Interviewer: The target is a bacterial thiol peroxidase, with this sequence: MNTVTFKGTTMHLSGNQPAVGQKAPDFTLTATDMSPKGLKDFAGKVLVLVSVPSLDTPVCDMEVRRFNKEAAALSDKVRIVAVSCDLPFAQARWCGAAGVSAVQTLSDYKEANFGKAYGVLINELHLLARTIFVVAPDGTLAYSQIVPEVAHEPDYAAALEAVKKLA

The starting minibinder is: GERERYERKLQRYYDYAEEMEKEGKLSEKEIDLAYEFGEELQEVFNNGDFKEMHIMLLKVFPQ

Folding the sequences together gives this model.
């Protein structure tokens, strides 16, 4: 998928997404404590990567709150990570206001490392498209969803089903 | 004009960063980042690159 729309306006993605069944691309993201995080920090877990344009917008807020709610029913072998280009302290501001504690936030602000590796950076805005990737414990990409209109919510049920098959 | 609008947005960022630091909401590393981001934002403003400045500000104030 090379394009998405944002409120009907065509936007161009930075590249092609990885294929399900391949080794998930690595990344270097910044946690709210400013430490770097990559795939190795989640080895042996089912990793759910949920990218959003910005946490501090209505649809992103609803999405991450939905995953935060659903996390209580998931195995402790599952990690749900929200990825955005918001600065780390802007992500922390949102987490505090929203009361979100089960979903970890990681920032792609510095070089759009994740956005480029997964082909989901919106070139026009330097923000991430709305996507869900599920990485199996062995590092294999098990599921992907790219929402064609950024302002729409993803298919939560399809993503959660994929997670449950692995945990 | 456009320069005056972005000057106000720059001041909004400085006020926000100062408030967060004063309230003890930023770690030492986060203070360093806020200063570095502010310096870059100021440089982009001085160069008149308001398209880039808009994109940068979305990382702090998406609305």
């Amino acid at each position: 998928m090379n394009t998405v729309t944002f409120k009907g306006t065509t936007m161009h993605l930075s590249g092609n997404q990885p294929a399900v069944g391949q080794k998930a691309p690595d990344f270097t993201l910044t946690a709210t404590d400013m430490s770097p995080k990559g795939l190795k920090d989640f080895a042996g877990k089912v990793l759910v990567l949920v990218s959003v344009p910005s946490l501090d917008t209505p649809v992103c807020d609803m999405e991450v709150r939905r995953f935060n709610k659903e996390a209580a029913a998931l195995s402790d072998k599952v990690r749900i990570v929200a990825v955005s280009c918001d600065l780390p302290f802007a992500q922390a501001r949102w987490c505090g206001a929203a009361g979100v504690s089960a979903v970890q936030t990681l920032s792609d602000y510095k070089e759009a490392n994740f956005g480029k590796a997964y082909g989901v950076l919106i070139n026009e805005l330097h923000l991430l498209a709305r996507t869900i990737f599920v990485v199996a414990p062995d590092g294999t990409l098990a599921y992907s969803q790219i929402v064609p209109e950024v302002a729409h919510e993803p298919d939560y049920a399809a993503a959660l089903e994929a997670v449950k098959k692995l945990a | 004009g456009e320069r005056e609008r972005y000057e106000r947005k720059l001041q909004r960022y400085y006020d926000y960063a100062e408030e967060m630091e004063k309230e003890g909401k930023l770690s030492e590393k986060e203070i360093d980042l806020a200063y570095e981001f502010g310096e870059e934002l100021q440089e982009v403003f001085n160069n008149g690159d308001f398209k880039e400045m808009h994109i940068m500000l979305l990382k702090v104030f998406p609305q």

Designer: Every structure and binding outcome here is computed rather than measured.

Interviewer: What happens with F37Y/I55F, in the binder's second and third helices?

Designer: The design is predicted to bind worse, so the start stays. Y37 keeps phenylalanine's contact with target L87, and F55 adds target L125 to isoleucine's contact with H126, but binder K59 loses its packing against L87. A polar hydroxyl may suit that leucine poorly, though the substitutions can't be separated.

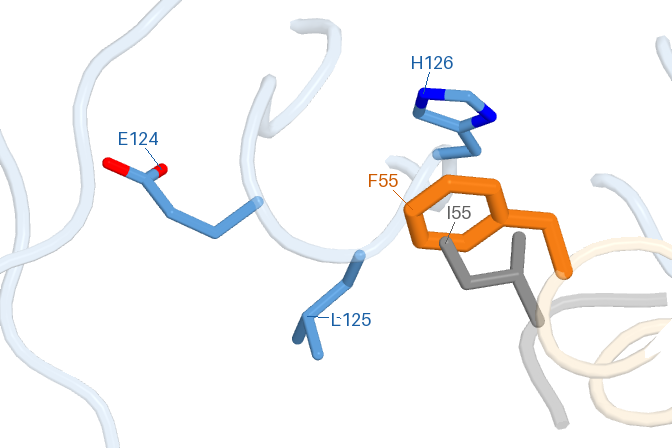
I55F near target E124, L125 and H126, with the old side chain gray, the new one orange and target residues blue. In every panel, a dashed line is a polar contact in that particular model; a bond that most other predictions lack is treated as absent in the text.

Interviewer: And E30L/A34M, both in the second helix?

Designer: That pair is computed to be favorable, making this the best design so far. Binder E30 lay against target M34 and F89; leucine keeps those and adds T32 and P88. The binder's new M34 touches target F89, as alanine did, and binder Y13 and V60 join it there while L26 lets go. Replacing a charge with hydrocarbon plausibly suits this greasy patch.

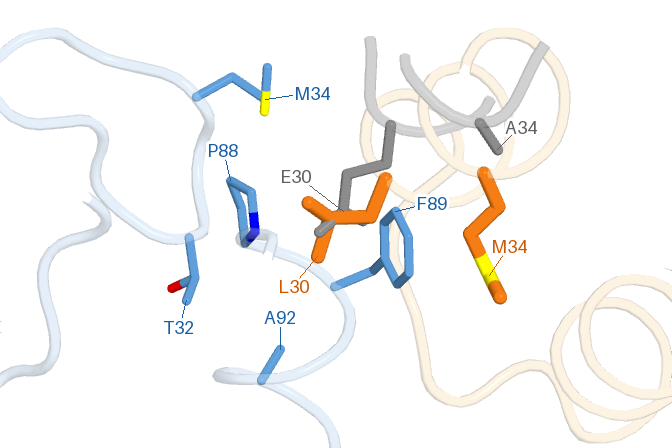
E30L/A34M beside target T32, M34, P88 and F89.

Interviewer: Building on that, what about F37H/K59E?

Designer: Predicted binding is far worse, and the binder shifts on the target. H37 still meets target L87, but with a more polar ring. In the third helix, E59 keeps lysine's backbone hydrogen bond to L87, while its packing moves from target C85 to L87. The reversed charge may also sit badly near target D86. Neither substitution is kept.

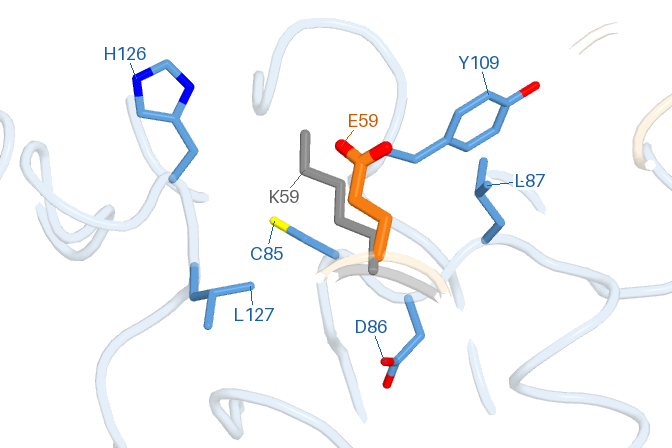
K59E near target C85, D86, L87 and Y109.

Interviewer: How does K9E/I55F fare?

Designer: It is predicted to boost binding and becomes the best design so far. F55 again covers target L125 as well as H126, which fits its broader ring. Position 9, in the first helix, has no lasting target contact either way. Elsewhere, binder M20 reaches target F89 as V60 leaves it, binder E23 forms a salt bridge with target R93, and binder K59 hydrogen-bonds to target Y109's backbone. I55F's different result here makes F37Y more suspect in the first design, although the background has changed too.

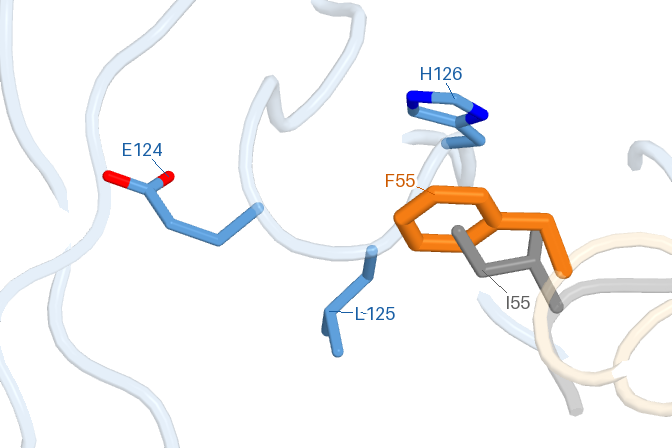
I55F alongside target E124, L125 and H126.

Interviewer: What does E19I/V60A do?

Designer: It is computed to be unfavorable and is dropped. In the first helix, I19 can't make glutamate's salt bridge to target R93. In the third, A60 touches target F89 instead of valine's partner, L87. Binder Y16 and M20 also leave F89, and E23 leaves R93, so the cost could lie in packing, charge pairing or both.

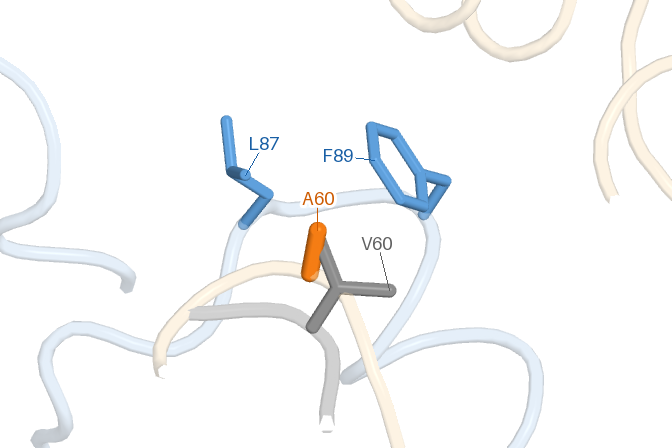
V60A near target L87 and F89.

Interviewer: What about E23R/L30N?

Designer: This design is predicted to bind far worse. Binder R23 loses the salt bridge to target R93, now a like charge. N30 hydrogen-bonds to target T32's backbone and still touches target M34, but gives up leucine's contacts with P88 and F89. Binder Y13 leaves F89 too. The new hydrogen bond seems a poor exchange for nonpolar packing.

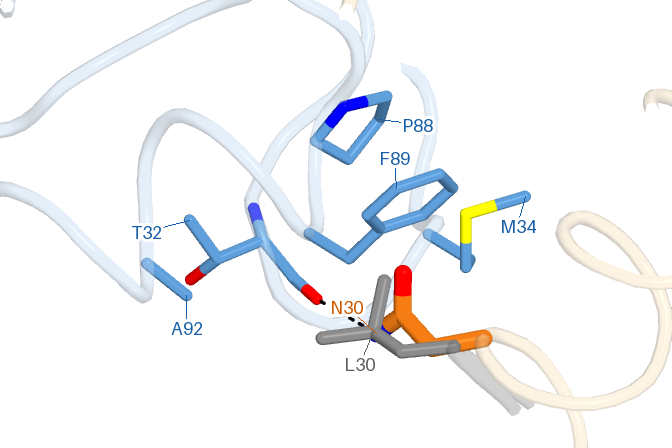
L30N beside target T32, M34, P88 and F89.

Interviewer: And if the substitutions are F37L/L58R?

Designer: They are predicted to diminish binding sharply. Where phenylalanine rested on target L87, L37 only grazes L87 and F89. In the third helix, R58 keeps leucine's contact with target L127 and adds a hydrogen bond to L125's backbone, but binder K59 loses its bond to target Y109. Leucine may be too small at 37, and a charge may be unwelcome among the target's leucines.

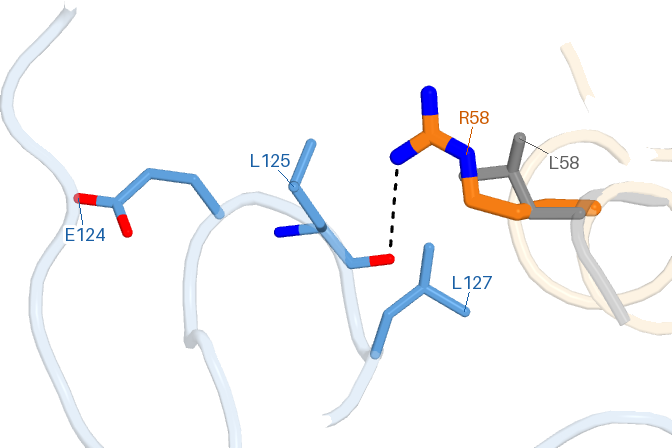
L58R near target E124, L125 and L127.

Interviewer: How about Y16V/F37Y?

Designer: The design is predicted to bind worse. In the first helix, Y16 lay against target F89, whereas the shorter valine merely brushes target R93. Binder E23 also loses its salt bridge. Y37 retains the contact with target L87, so the lost ring at 16 is the more visible change, though the added hydroxyl may contribute.

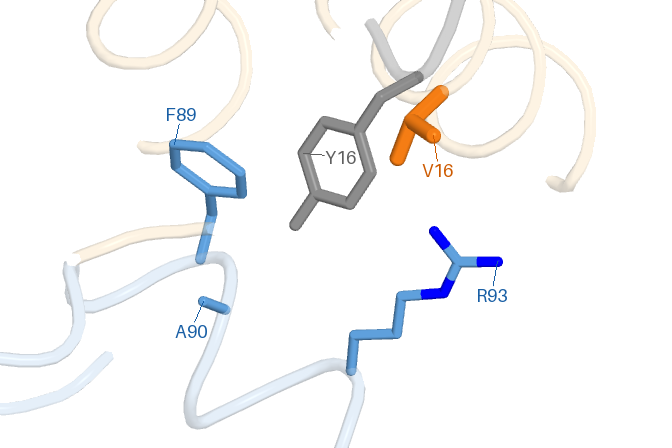
Y16V near target F89, A90 and R93.

Interviewer: What comes of M34Y/P62Q on the binder?

Designer: That is computed to be strongly unfavorable. Y34 touches target F89 as methionine did, while binder L30 loses target T32. In the binder's tail, Q62 trades proline's contact with target D56 for S54 and T57. These contacts don't explain so large a drop, though tyrosine's bulk or the loss of proline's rigidity might.

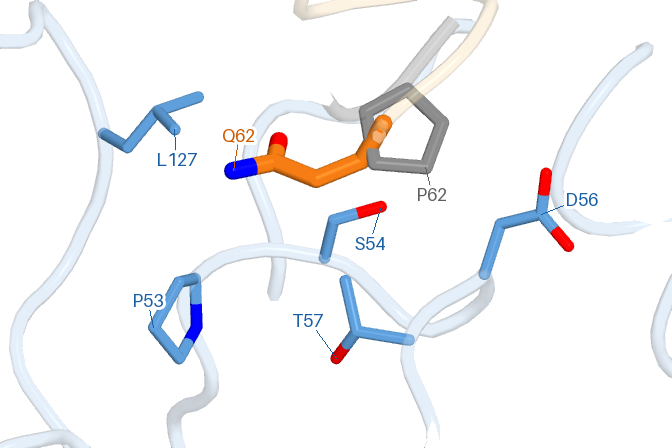
P62Q near target S54, D56 and T57.

Interviewer: Where does Y16W/F55T land?

Designer: Far worse, in predicted binding. W16 keeps tyrosine's contact with target F89 and adds R93, but binder M20 and E23 lose those respective partners, perhaps crowded by the larger ring. The small, polar T55 abandons target L125 and H126 altogether, which is the clearest loss.

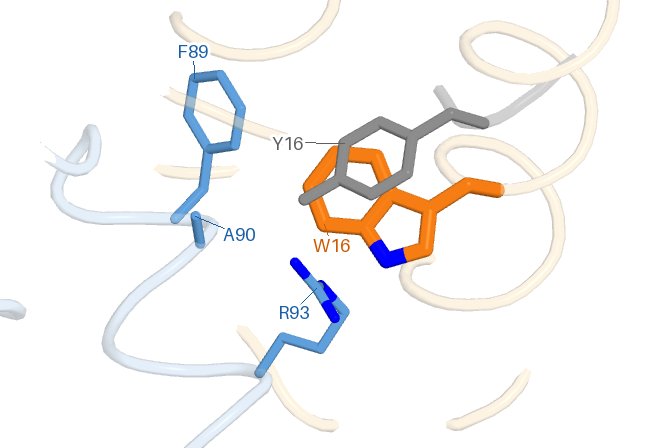
Y16W beside target F89, A90 and R93.

Interviewer: What is the result of L30A/K59R?

Designer: A large predicted reduction in binding. A30 reaches only target M34, giving up T32, P88 and F89, and binder Y13 again leaves F89. R59 keeps the contact with target C85 and the backbone bond to L87, but loses lysine's packing against L87 and its bond to Y109's backbone. Arginine preserves the charge without reproducing the fit, though either substitution could dominate.

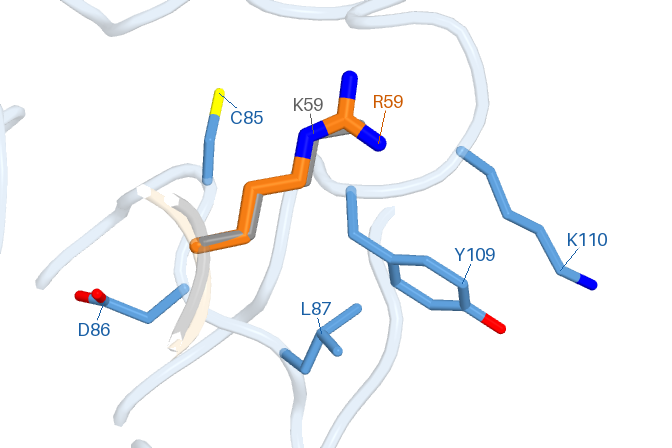
K59R near target C85, D86, L87 and Y109.

Interviewer: And Y16A/F55W?

Designer: This design is predicted to bind far worse. A16 no longer reaches the target, so the ring against F89 is gone, and binder E23 loses target R93. W55 holds target H126 but not L125. A larger aromatic therefore doesn't necessarily cover more of this surface.

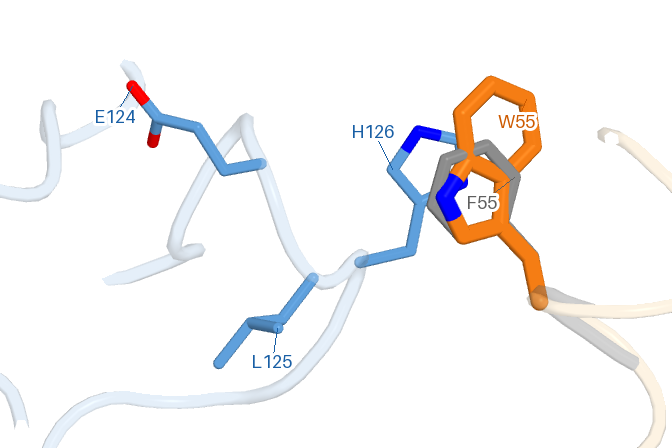
F55W beside target E124, L125 and H126.

Interviewer: What about E19G/E23D in the first helix?

Designer: The pair is computed to be roughly neutral, and the best design so far is unchanged. Glycine has no side chain and aspartate is shorter than glutamate, and both salt bridges to target R93 disappear, along with binder M20's contact with target F89. These interactions seem to add little, perhaps because water competes for the charges. That shifts suspicion toward V60A and L30N in the earlier pairs, although I19 and R23 could carry costs of their own.

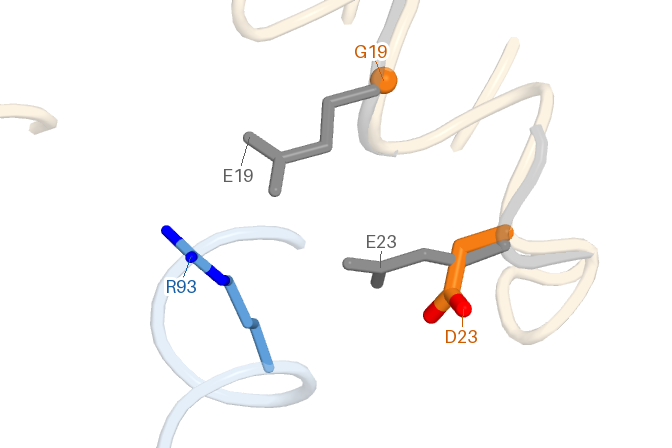
E19G/E23D near target R93.

Interviewer: How does E19D/L33F do?

Designer: It is predicted to diminish binding. D19 loses the salt bridge to target R93, which just looked dispensable. In the second helix, F33 keeps leucine's contacts with target M34, P88, F89 and Y109, and adds L87. The contacts don't explain the decline, but the rigid ring may fit less comfortably than leucine.

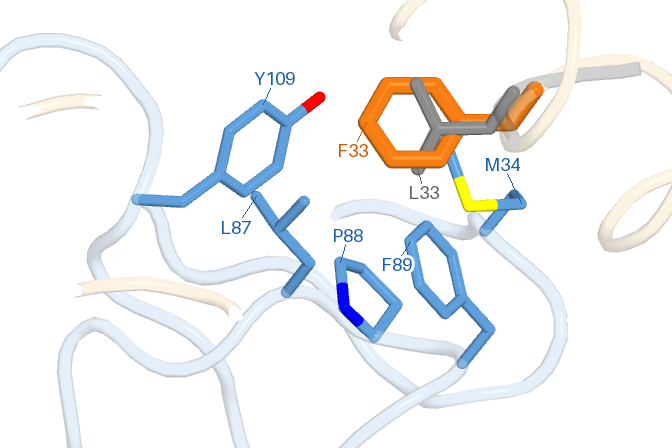
L33F among target M34, L87, P88, F89 and Y109.

Interviewer: What happens with Y13F/F37Y?

Designer: The design is predicted to bind far worse, and it has no reliable placement on the target, so its contacts can't be read. Beforehand, Y13 in the first helix touched target F89, and F37 touched target L87. Earlier designs with F37Y stayed docked, which hints that Y13's hydroxyl matters, alone or in this combination.

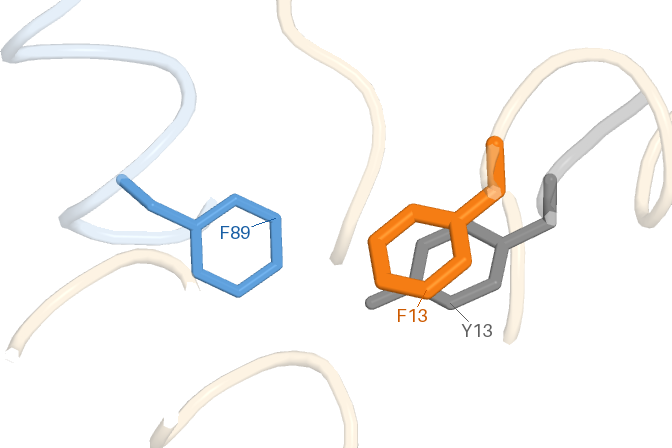
Y13F near target F89, with the variant laid onto the earlier design's pose.

Interviewer: And E21L/Q63L?

Designer: This one is predicted to bind better and takes over as the best design so far. At the binder's very end, Q63 had no stable contact, whereas leucine settles against target F6 and L125. Position 21, in the first helix, stays off the interface, and binder L30 loses target T32. The new hydrophobic contact is the likelier cause, though L21 could act indirectly.

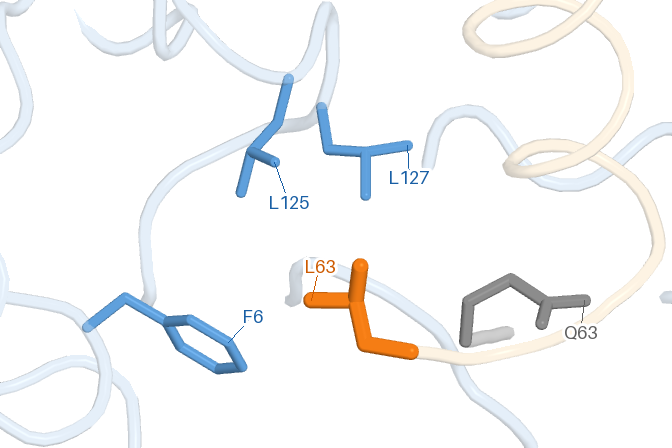
Q63L beside target F6, L125 and L127.

Interviewer: From there, what does Y13F/K59D give?

Designer: It is computed to be highly unfavorable, with no dependable bound arrangement. Binder Y13 had touched target F89, while K59 lay along target C85 and L87 and bonded to the backbones of L87 and Y109. Short, acidic aspartate is unlikely to fill lysine's role. Still, both designs that lose their placement share Y13F, so either substitution may be responsible.

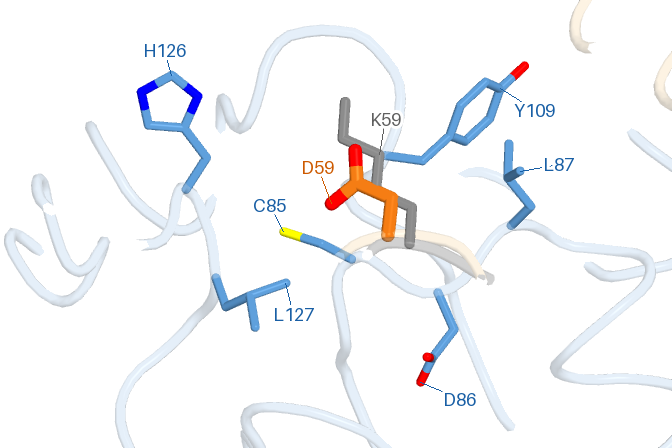
K59D near target C85, D86, L87 and Y109, with the variant laid onto the earlier design's pose.

Interviewer: What about F37V/F55Q?

Designer: Predicted binding is much worse. V37 still touches target L87, though with a smaller side chain. Polar Q55 only skims target E124, L125 and H126, where phenylalanine sat against the latter two. Binder Y16 gains target R93 as E23 loses it. Removing both rings probably leaves too little nonpolar surface buried.

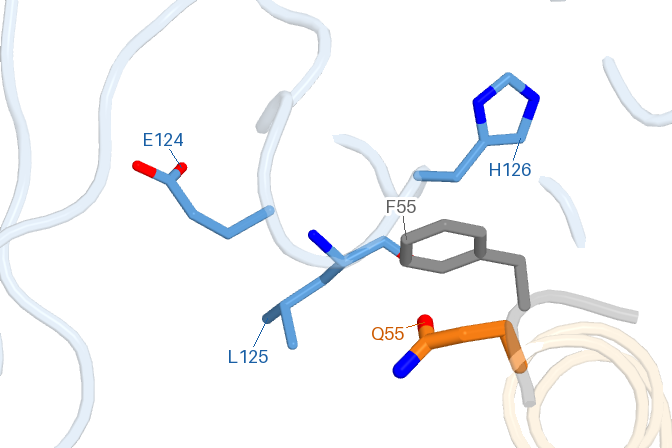
F55Q near target E124, L125 and H126.

Interviewer: Which design is best overall?

Designer: The one carrying K9E/E21L/E30L/A34M/I55F/Q63L. It is predicted to bind far better than the start, with a confidently modelled interface. Its sequence is: GERERYERELQRYYDYAEEMLKEGKLSEKLIDLMYEFGEELQEVFNNGDFKEMHFMLLKVFPL

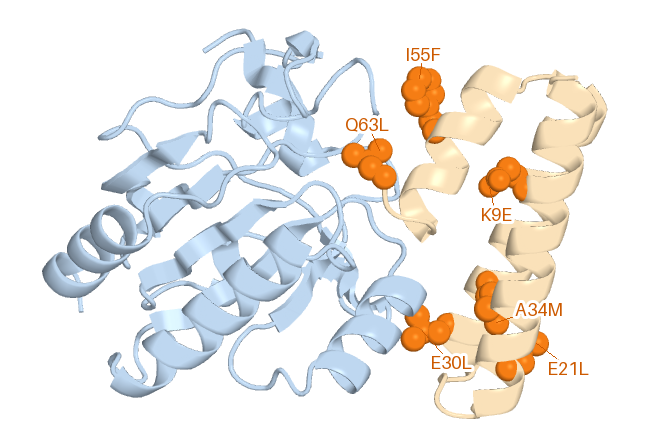
The final complex, with the target pale blue, the binder pale orange and side chains that differ from the start as orange spheres.

Interviewer: So what does this target want from a binder?

Designer: The predictions favor well-fitted hydrophobic coverage of two areas, although the paired substitutions make each position's share an inference. Around target M34, L87, P88 and F89, they favor binder leucines at 30 and 33, methionine at 34, phenylalanine at 37 and tyrosines at 13 and 16. Around target F6 and L125 to L127, they favor binder phenylalanine at 55 and leucines at 58 and 63.

Between those areas, lysine at binder position 59 is preferred, combining packing against target C85 and L87 with hydrogen bonds to the target's backbone. Binder V60 and P62 are also worth retaining, while the salt bridges to target R93 appear optional.

The predictions argue against small or polar residues at binder positions 30, 37 and 55, against acids or arginine at 59, and against removing Y13's hydroxyl. Extra bulk is no guarantee either, as designs with F33, Y34, W16 or W55 are all predicted to bind worse.